Mutating a minibinder against a plant O-methyltransferase dimerisation domain

The target is a plant O-methyltransferase dimerisation domain-containing protein from Malvoideae.

Target sequence: MSSQQSTTKEEEDCLRAIQYATSTVLPFALKAAVDLDLFEIIAKSGPGSMVSAAEIVSKLPAKNPNAPEIIDRILRFLTAHSVLDCKLVTDEDGNTTRLYGIASIGRYFAQNEDGISLVPMLHMTVDRHMIECWLAFFSCDSLYHISGHLFRSFQKY

Starting binder sequence: DKKKKKSEKIKKIVKKYMEIMKKITKAAKKLKKTPDEDTKKELEKLFWKLLEVQDELDFLRKEN

In silico complex, binder last:
């Protein structure tokens, strides 16, 4: 009983610790989706709309031959984090395709004049200058000596 | 209504957070261009304020 409960807590703690250590992945995936206009492409397909990855890719500039793979990975990642919904549909030929729609969380990253949009907050969060400041703030001793002017060392000697 | 009150509280905190981040970014750009002790002090003050706002968000997330 206690050993089994301890093992379960240890596993939960490890997974949560991994989540803390990898927390940067989701904001950058969101940034990519916003910069590629993915939320707007899905939203413009109509109310409650669900669109295929092929339809999304068709509305993007075809400059990178790897774009379909990159888009598919972003869509699947965002679906796994409940930012998007996904369903399967069968076409006339019996082929199945995945359709993506904006989930309730995802609404905060679509351009919406009537509600809260977190796109500006997201862009500021992943901004190079903001990241540099965070590095300096939490690593004040070593970054202060290297960068010179963002923060003073809390410890002089 | 409690839901509406909490939604308005969240909006306020998000706006406050973004305003502080805008000031941090502006001060950081200024500091790279022209090193300045007053700008360093402002950055430190802004980050402490940002951490206070972060605490407000974290407290709100724990309220169920």
């Amino acid at each position: 009983m206690s050993s089994q409960q301890s093992t379960t807590k240890e596993e939960e703690d490890c997974l949560r610790a991994i989540q803390y250590a990898t927390s940067t992945v989701l904001p950058f995936a969101l940034k990519a989706a916003v910069d590629l206009d993915l939320f707007e492409i899905i939203a413009k397909s109509g109310p409650g709309s669900m669109v295929s990855a092929a339809e999304i890719v068709s509305k993007l500039p075809a400059k990178n031959p790897n774009a379909p793979e990159i888009i598919d990975r972003i869509l699947r990642f965002l679906t796994a984090h409940s930012v998007l919904d996904c369903k399967l549909v069968t076409d006339e030929d019996g082929n199945t395709t995945r359709l993506y729609g904006i989930a309730s969380i995802g609404r905060y990253f679509a351009q919406n004049e009537d509600g809260i949009s977190l796109v500006p907050m997201l862009h500021m969060t992943v901004d190079r200058h903001m990241i540099e400041c965070w590095l300096a703030f939490f690593s004040c001793d070593s970054l202060y000596h290297i960068s010179g002017h963002l923060f003073r060392s809390f410890q002089k000697y | 209504d409690k839901k509406k009150k909490k939604s308005e509280k969240i909006k306020k905190i998000v706006k406050k957070y973004m305003e502080i981040m805008k000031k941090i970014t502006k001060a950081a750009k200024k500091l790279k261009k022209t090193p300045d002790e007053d700008t360093k002090k402002e950055l430190e003050k802004l980050f402490w304020k940002l951490l206070e706002v972060q605490d407000e968000l974290d407290f709100l997330r724990k309220e169920n």

All structures and effects described here come from computer prediction, not measurement.

1. What happens when the binder's Lys40 goes to Asn and Phe47 to Tyr? Both are in helix 2, where Lys40 has no lasting target contact and Phe47 rests against the target's Met130, Cys133, Trp134, Phe137 and Phe151. Result: computed binding goes down, and the starting design remains the parent, the best design so far. The variant cannot be placed reliably. A hydroxyl may suit this greasy patch poorly, but Asn40 could also be responsible.

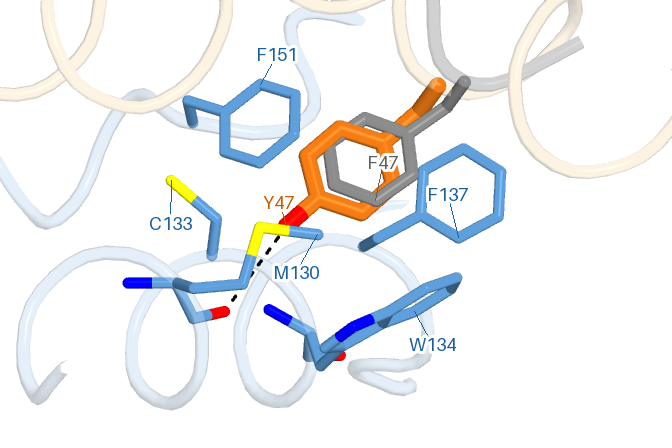
Phe47 to Tyr beside the target's Cys133, Trp134 and Phe137, with the old side chain gray, the new one orange and target residues blue. Dashes in these pictures mark polar contacts in a single prediction; the text counts only contacts that most of the models share.

2. What if Phe47 to Tyr comes with Pro35 to Asp, Leu43 to Phe and Glu44 to Asp? Pro35, in the binder's loop, makes no regular contact, while Leu43 and Glu44 in helix 2 touch the target's Phe151. Result: computed binding goes down, so the parent stays. Placement is again uncertain. The shared Tyr47 is a suspect, though neither step isolates it.

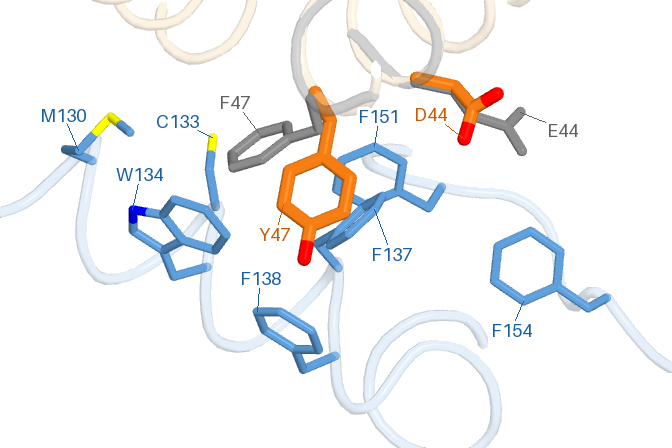
Phe47 to Tyr and Glu44 to Asp, overlaid on the parent's pose, near the target's Trp134, Phe137 and Phe151.

3. How does Phe47 to Leu fare alone, in that same hydrophobic patch? Result: computed binding goes up, and this variant becomes the parent. Leu47 keeps the target's Cys133, Trp134, Phe137 and Phe151 but lets go of Met130. A smaller nonpolar side chain probably fits among these rings more easily.

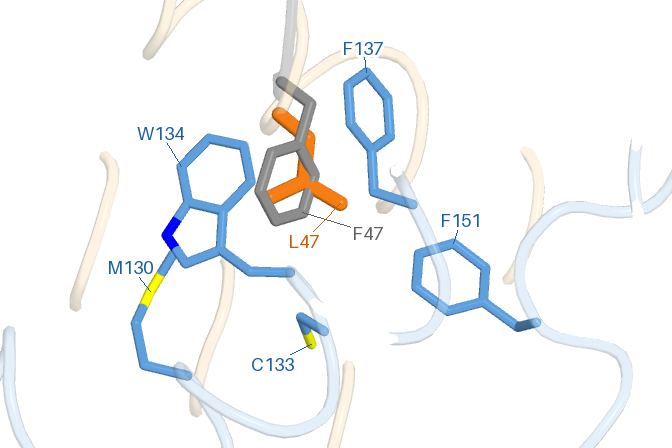
Phe47 to Leu with the target's Met130, Cys133, Trp134, Phe137 and Phe151.

4. What does Met21 to Gln do? This helix 1 residue lies against the target's Met121, Met124 and Met130. Result: up goes computed binding, and Gln21 is carried forward. It retains that packing and adds hydrogen bonds to the target's Thr125 and the backbone of Met121. Glutamine is close to methionine in size, and its amide likely pays off because polar partners are within reach.

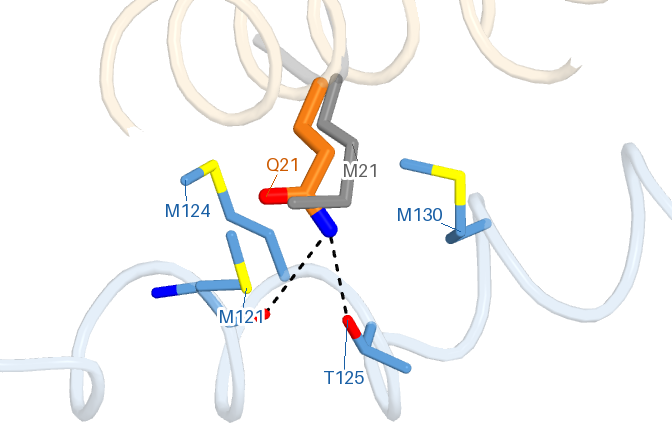
Met21 to Gln among the target's Met121, Met124, Thr125 and Met130.

5. What follows from Leu43 to Ile, Glu44 to His, Lys62 to Arg and Glu63 to Asn, all in helix 2? Leu43 now touches the target's Cys133 and Phe151, Glu44 touches Phe151, and the other two have no regular partner. Result: computed binding holds about level, leaving the parent in place. Ile43 keeps only Cys133, His44 meets Phe137, and Arg62 and Asn63 remain unengaged. The Phe151 contacts here seem dispensable.

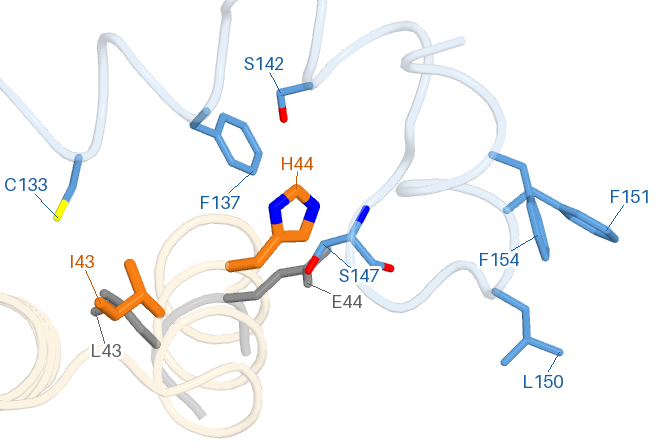
Glu44 to His and Leu43 to Ile near the target's Cys133, Phe137 and Phe151.

6. Does charge matter when Glu44, next to the target's Phe151, goes to Lys? Result: computed binding is essentially unchanged, and the mutation is not kept. Lys44 only grazes the target's Phe137. Neither side chain forms a salt bridge with the target, which may explain the indifference.

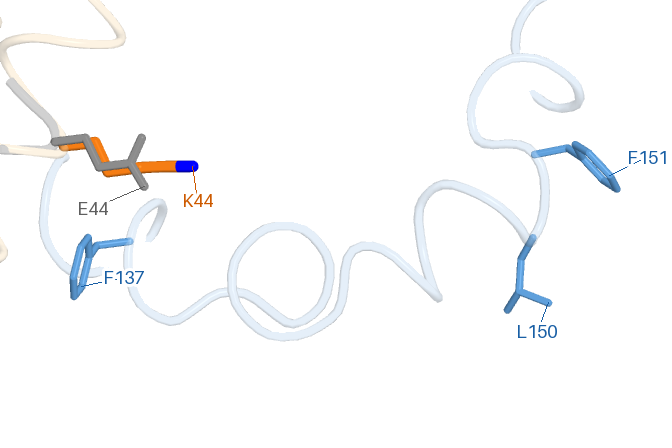
Glu44 to Lys with the target's Phe137, Leu150 and Phe151.

7. What comes of Tyr17 to Phe, Lys22 to Glu, Ala28 to Val and Leu51 to Lys? In helix 1, Tyr17 touches the target's Met121, Lys22 touches Met124, and Ala28 brushes His129 and Cys133. Leu51, in helix 2, sits against the target's Trp134, Phe137 and Phe138. Result: computed binding goes down sharply, and the set is dropped. No dependable pose emerges. Burying lysine's charge in an aromatic patch is a plausible cause, but any of the mutations could contribute.

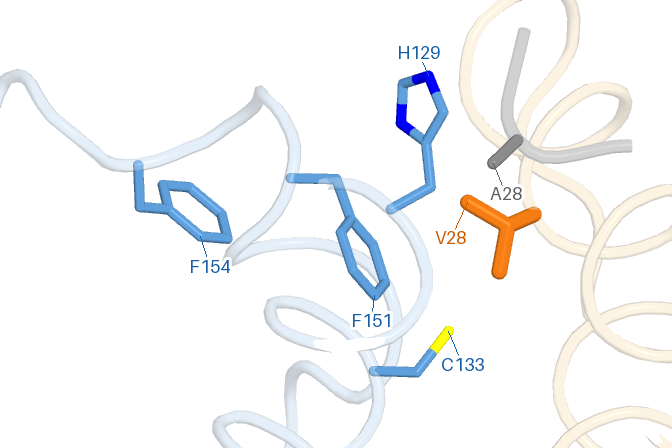
Ala28 to Val near the target's His129 and Cys133.

8. How does the binder respond to Val14 to Met, Ile24 to Trp, Lys29 to His and Leu50 to Phe? On the target, Val14 touches Ile116 and Met121, Ile24 touches Met130 and Cys133, Lys29 touches His129, and Leu50 touches Trp134. Result: computed binding goes far down, so the parent stands. The binder shifts. Trp24 and Phe50 reach the target's Met124, but Met14 makes only glancing contacts and His29 disengages. The binder's Lys11 also loses Ile116, and Met18 loses Met121 and Met124. The added bulk may push helix 1 out of position.

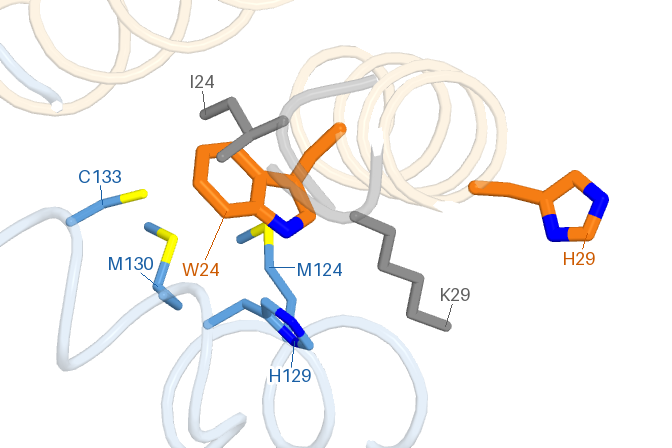
Ile24 to Trp and Lys29 to His with the target's Met124, His129, Met130 and Cys133.

9. What about Leu31 to Ala with Leu47 to Phe? Leu31, in helix 1, has no lasting target contact, while Leu47 touches the target's Cys133, Trp134, Phe137 and Phe151. Result: computed binding goes down steeply, and neither is kept. Phe47 regains Met130 but loses Phe151, Ala31 stays unengaged, and the binder's Lys32 loses its salt bridge to the target's Glu132. The direction agrees with step 3, though trimming Leu31 might also loosen the binder's own fold.

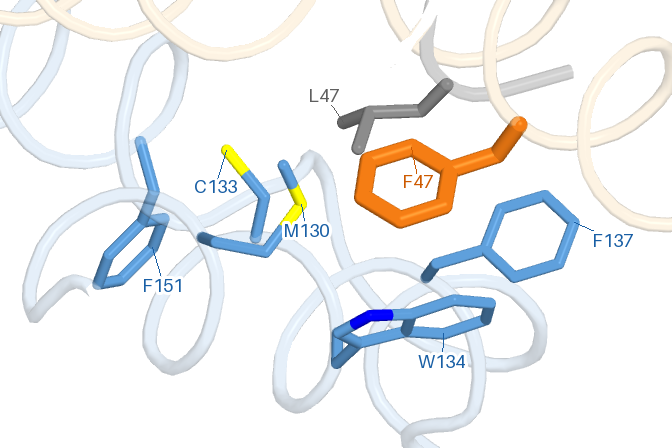
Leu47 to Phe with the target's Met130, Cys133, Trp134, Phe137 and Phe151.

10. What is the effect of Thr25 to Ile and Lys32 to Glu, both in helix 1? Thr25 skims the target's Asp127 and Met130, while Lys32 touches His129 and pairs with Glu132. Result: computed binding goes up, making this the new parent. Ile25 settles against the target's Met124, Asp127 and Met130. Glu32 forms a salt bridge with Arg128 and a hydrogen bond to His129. Fuller packing, the new polar pairing, or both may account for the gain.

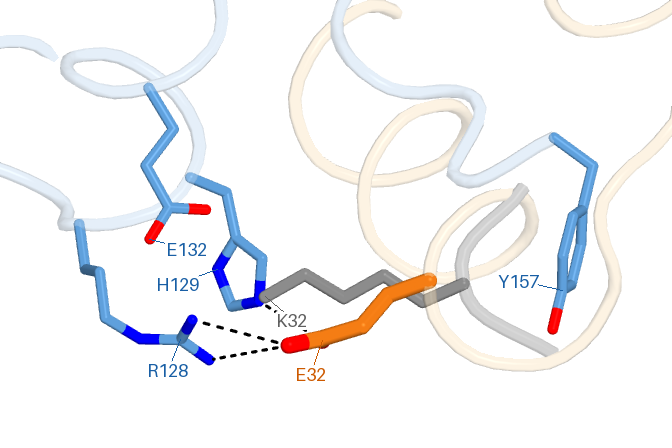
Lys32 to Glu with the target's Arg128, His129 and Glu132.

11. Where do Ser7 to Met, Ile13 to Leu, Leu43 to Ile and Glu44 to Lys lead? Ser7 and Ile13, early in helix 1, lack regular contacts. Leu43 touches the target's Cys133 and Phe151, and Glu44 touches Leu150 and Phe151. Result: computed binding goes up, and all four pass into the parent. Met7 grazes the target's Tyr108, Leu13 stays unengaged, Ile43 keeps Cys133, and Lys44 brushes Phe137. The binder's Val14 gains Leu118, and Ala28 now rests on His129. Ile43 and Lys44 appeared in neutral steps earlier, so helix 1 may be seating better, but no single mutation can be credited.

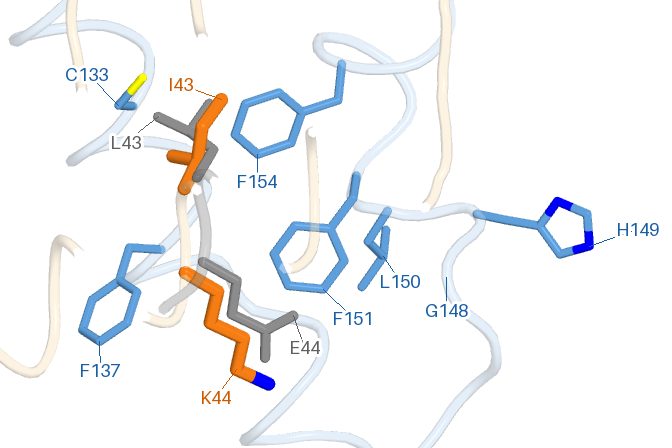
Glu44 to Lys and Leu43 to Ile near the target's Cys133, Phe137, Leu150 and Phe151.

12. What does Lys41 to Gln change, at a helix 2 position with no regular target contact? Result: computed binding stays about the same, as does the parent. Gln41 finds no partner either, the likely reason, although the binder's Met7 sits more firmly on the target's Tyr108.

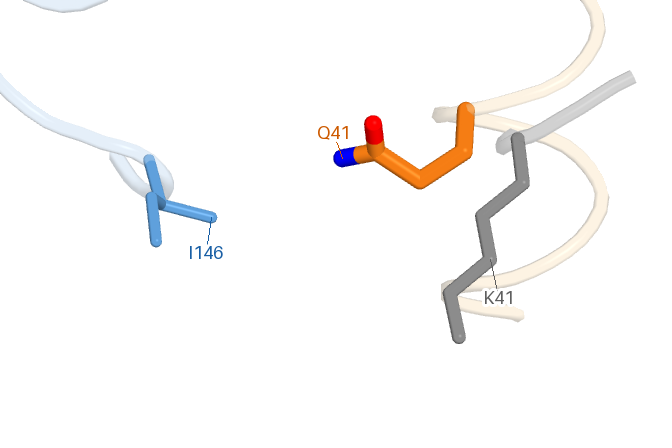
Lys41 to Gln with the target's Ile146.

13. How does Glu32 to Tyr compare, given the glutamate's bonds to the target's Arg128 and His129? Result: computed binding goes down, and Glu32 stays. Tyr32 lies against the target's Gln155 instead, and the binder's Ala28 loses His129. This lone mutation suggests that the glutamate's polar bonds are worth more than the ring's packing.

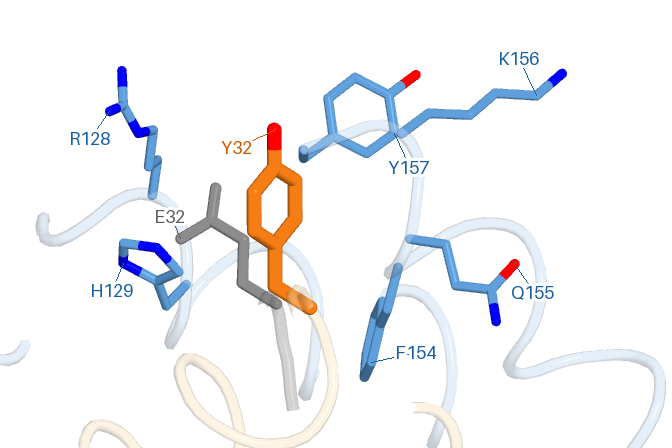
Glu32 to Tyr near the target's Arg128, His129 and Gln155.

14. What happens in helix 1 with Val14 to Ile, Met18 to Pro, Lys29 to Leu and Glu32 to Arg? On the target, Val14 touches Leu118 and Met121, Met18 spans Pro120, Met121 and Met124, Lys29 touches His129, and Glu32 bonds to Arg128 and His129. Result: down goes computed binding, and the parent is retained. Ile14 keeps only Leu118, Pro18 only Met121, and Leu29 still meets His129. Arg32 trades Arg128 for Glu132, while the binder's Lys22 and Ala28 lose their contacts. Proline may distort the helix, and losing Glu32 probably adds to the cost.

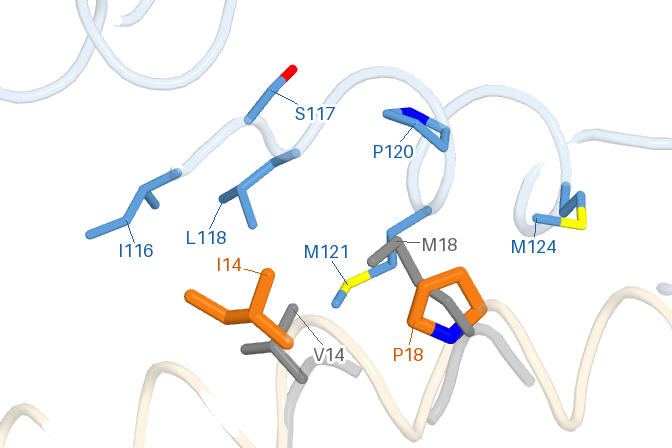
Val14 to Ile and Met18 to Pro near the target's Leu118, Pro120, Met121 and Met124.

15. What do Met18 to Ile, Lys40 to Ala, Glu42 to Lys and Trp48 to Leu do together? Met18 covers the target's Pro120, Met121 and Met124. In helix 2, Lys40 and Glu42 lack regular partners, and Trp48 touches the target's Phe137. Result: computed binding hardly moves, so the parent is unchanged. Ile18 gives up Pro120, Ala40 picks up Leu143 and Tyr144, Lys42 stays unengaged, and Leu48 keeps Phe137. Aliphatic replacements seem tolerated at 18 and 48, though gains and losses could be cancelling.

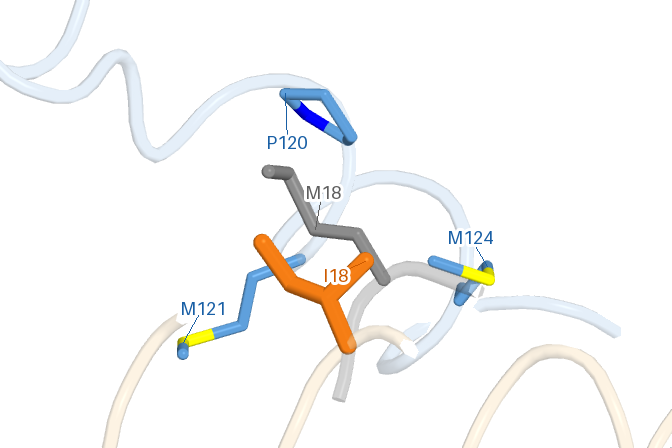
Met18 to Ile with the target's Pro120, Met121 and Met124.

16. How do Met18 to Phe and Leu51 to Val fare? Met18 lies on the target's Pro120, Met121 and Met124, and Leu51 on Trp134, Phe137 and Phe138. Result: computed binding goes down by a wide margin, and both are rejected. Phe18 loses Met121, and Val51 reaches only Trp134. The ring may be too rigid, the valine too short, or both.

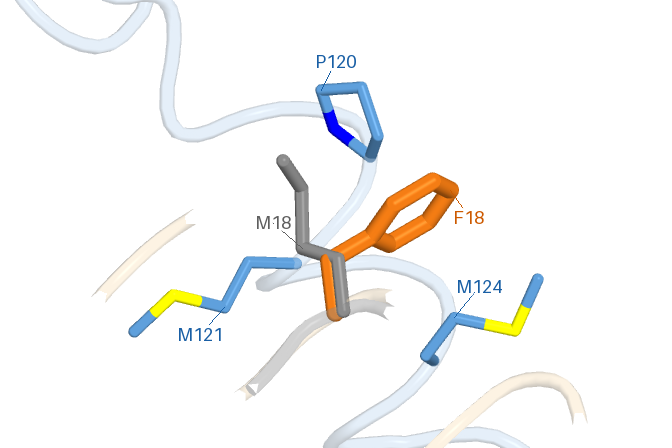
Met18 to Phe with the target's Pro120, Met121 and Met124.

The best design is the parent from step 11, with a confidently modelled interface and far better computed binding than the start. It carries Ser7 to Met, Ile13 to Leu, Met21 to Gln, Thr25 to Ile, Lys32 to Glu, Leu43 to Ile, Glu44 to Lys and Phe47 to Leu.

Final binder sequence: DKKKKKMEKIKKLVKKYMEIQKKIIKAAKKLEKTPDEDTKKEIKKLLWKLLEVQDELDFLRKEN

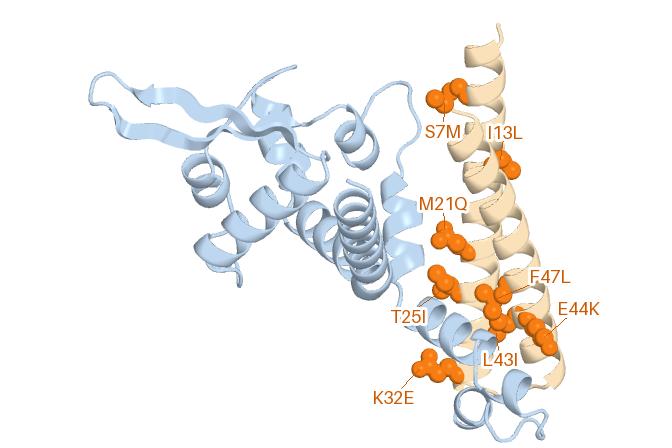
The final complex, with the target pale blue, the binder pale orange and the side chains that differ from the start as orange spheres.

For this target, the predictions favor medium-sized nonpolar side chains with a few well-placed polar ones. In helix 1, the binder's Val14, Met18, Ile24 and Ile25 cover the target's surface around Met121, Met124 and Met130. Gln21 hydrogen bonds within that patch, and Glu32 pairs with the target's Arg128 and His129. In helix 2, leucines at 47, 50 and 51 meet the target's aromatic patch of Trp134, Phe137 and Phe138, while positions 41 and 44 look permissive.

The clearest things to avoid are aromatic rings at binder positions 47 and 32. On weaker evidence from combined mutations, the predictions also disfavor proline or phenylalanine at 18, large rings at 24 and 50, and a charged or shorter side chain at 51.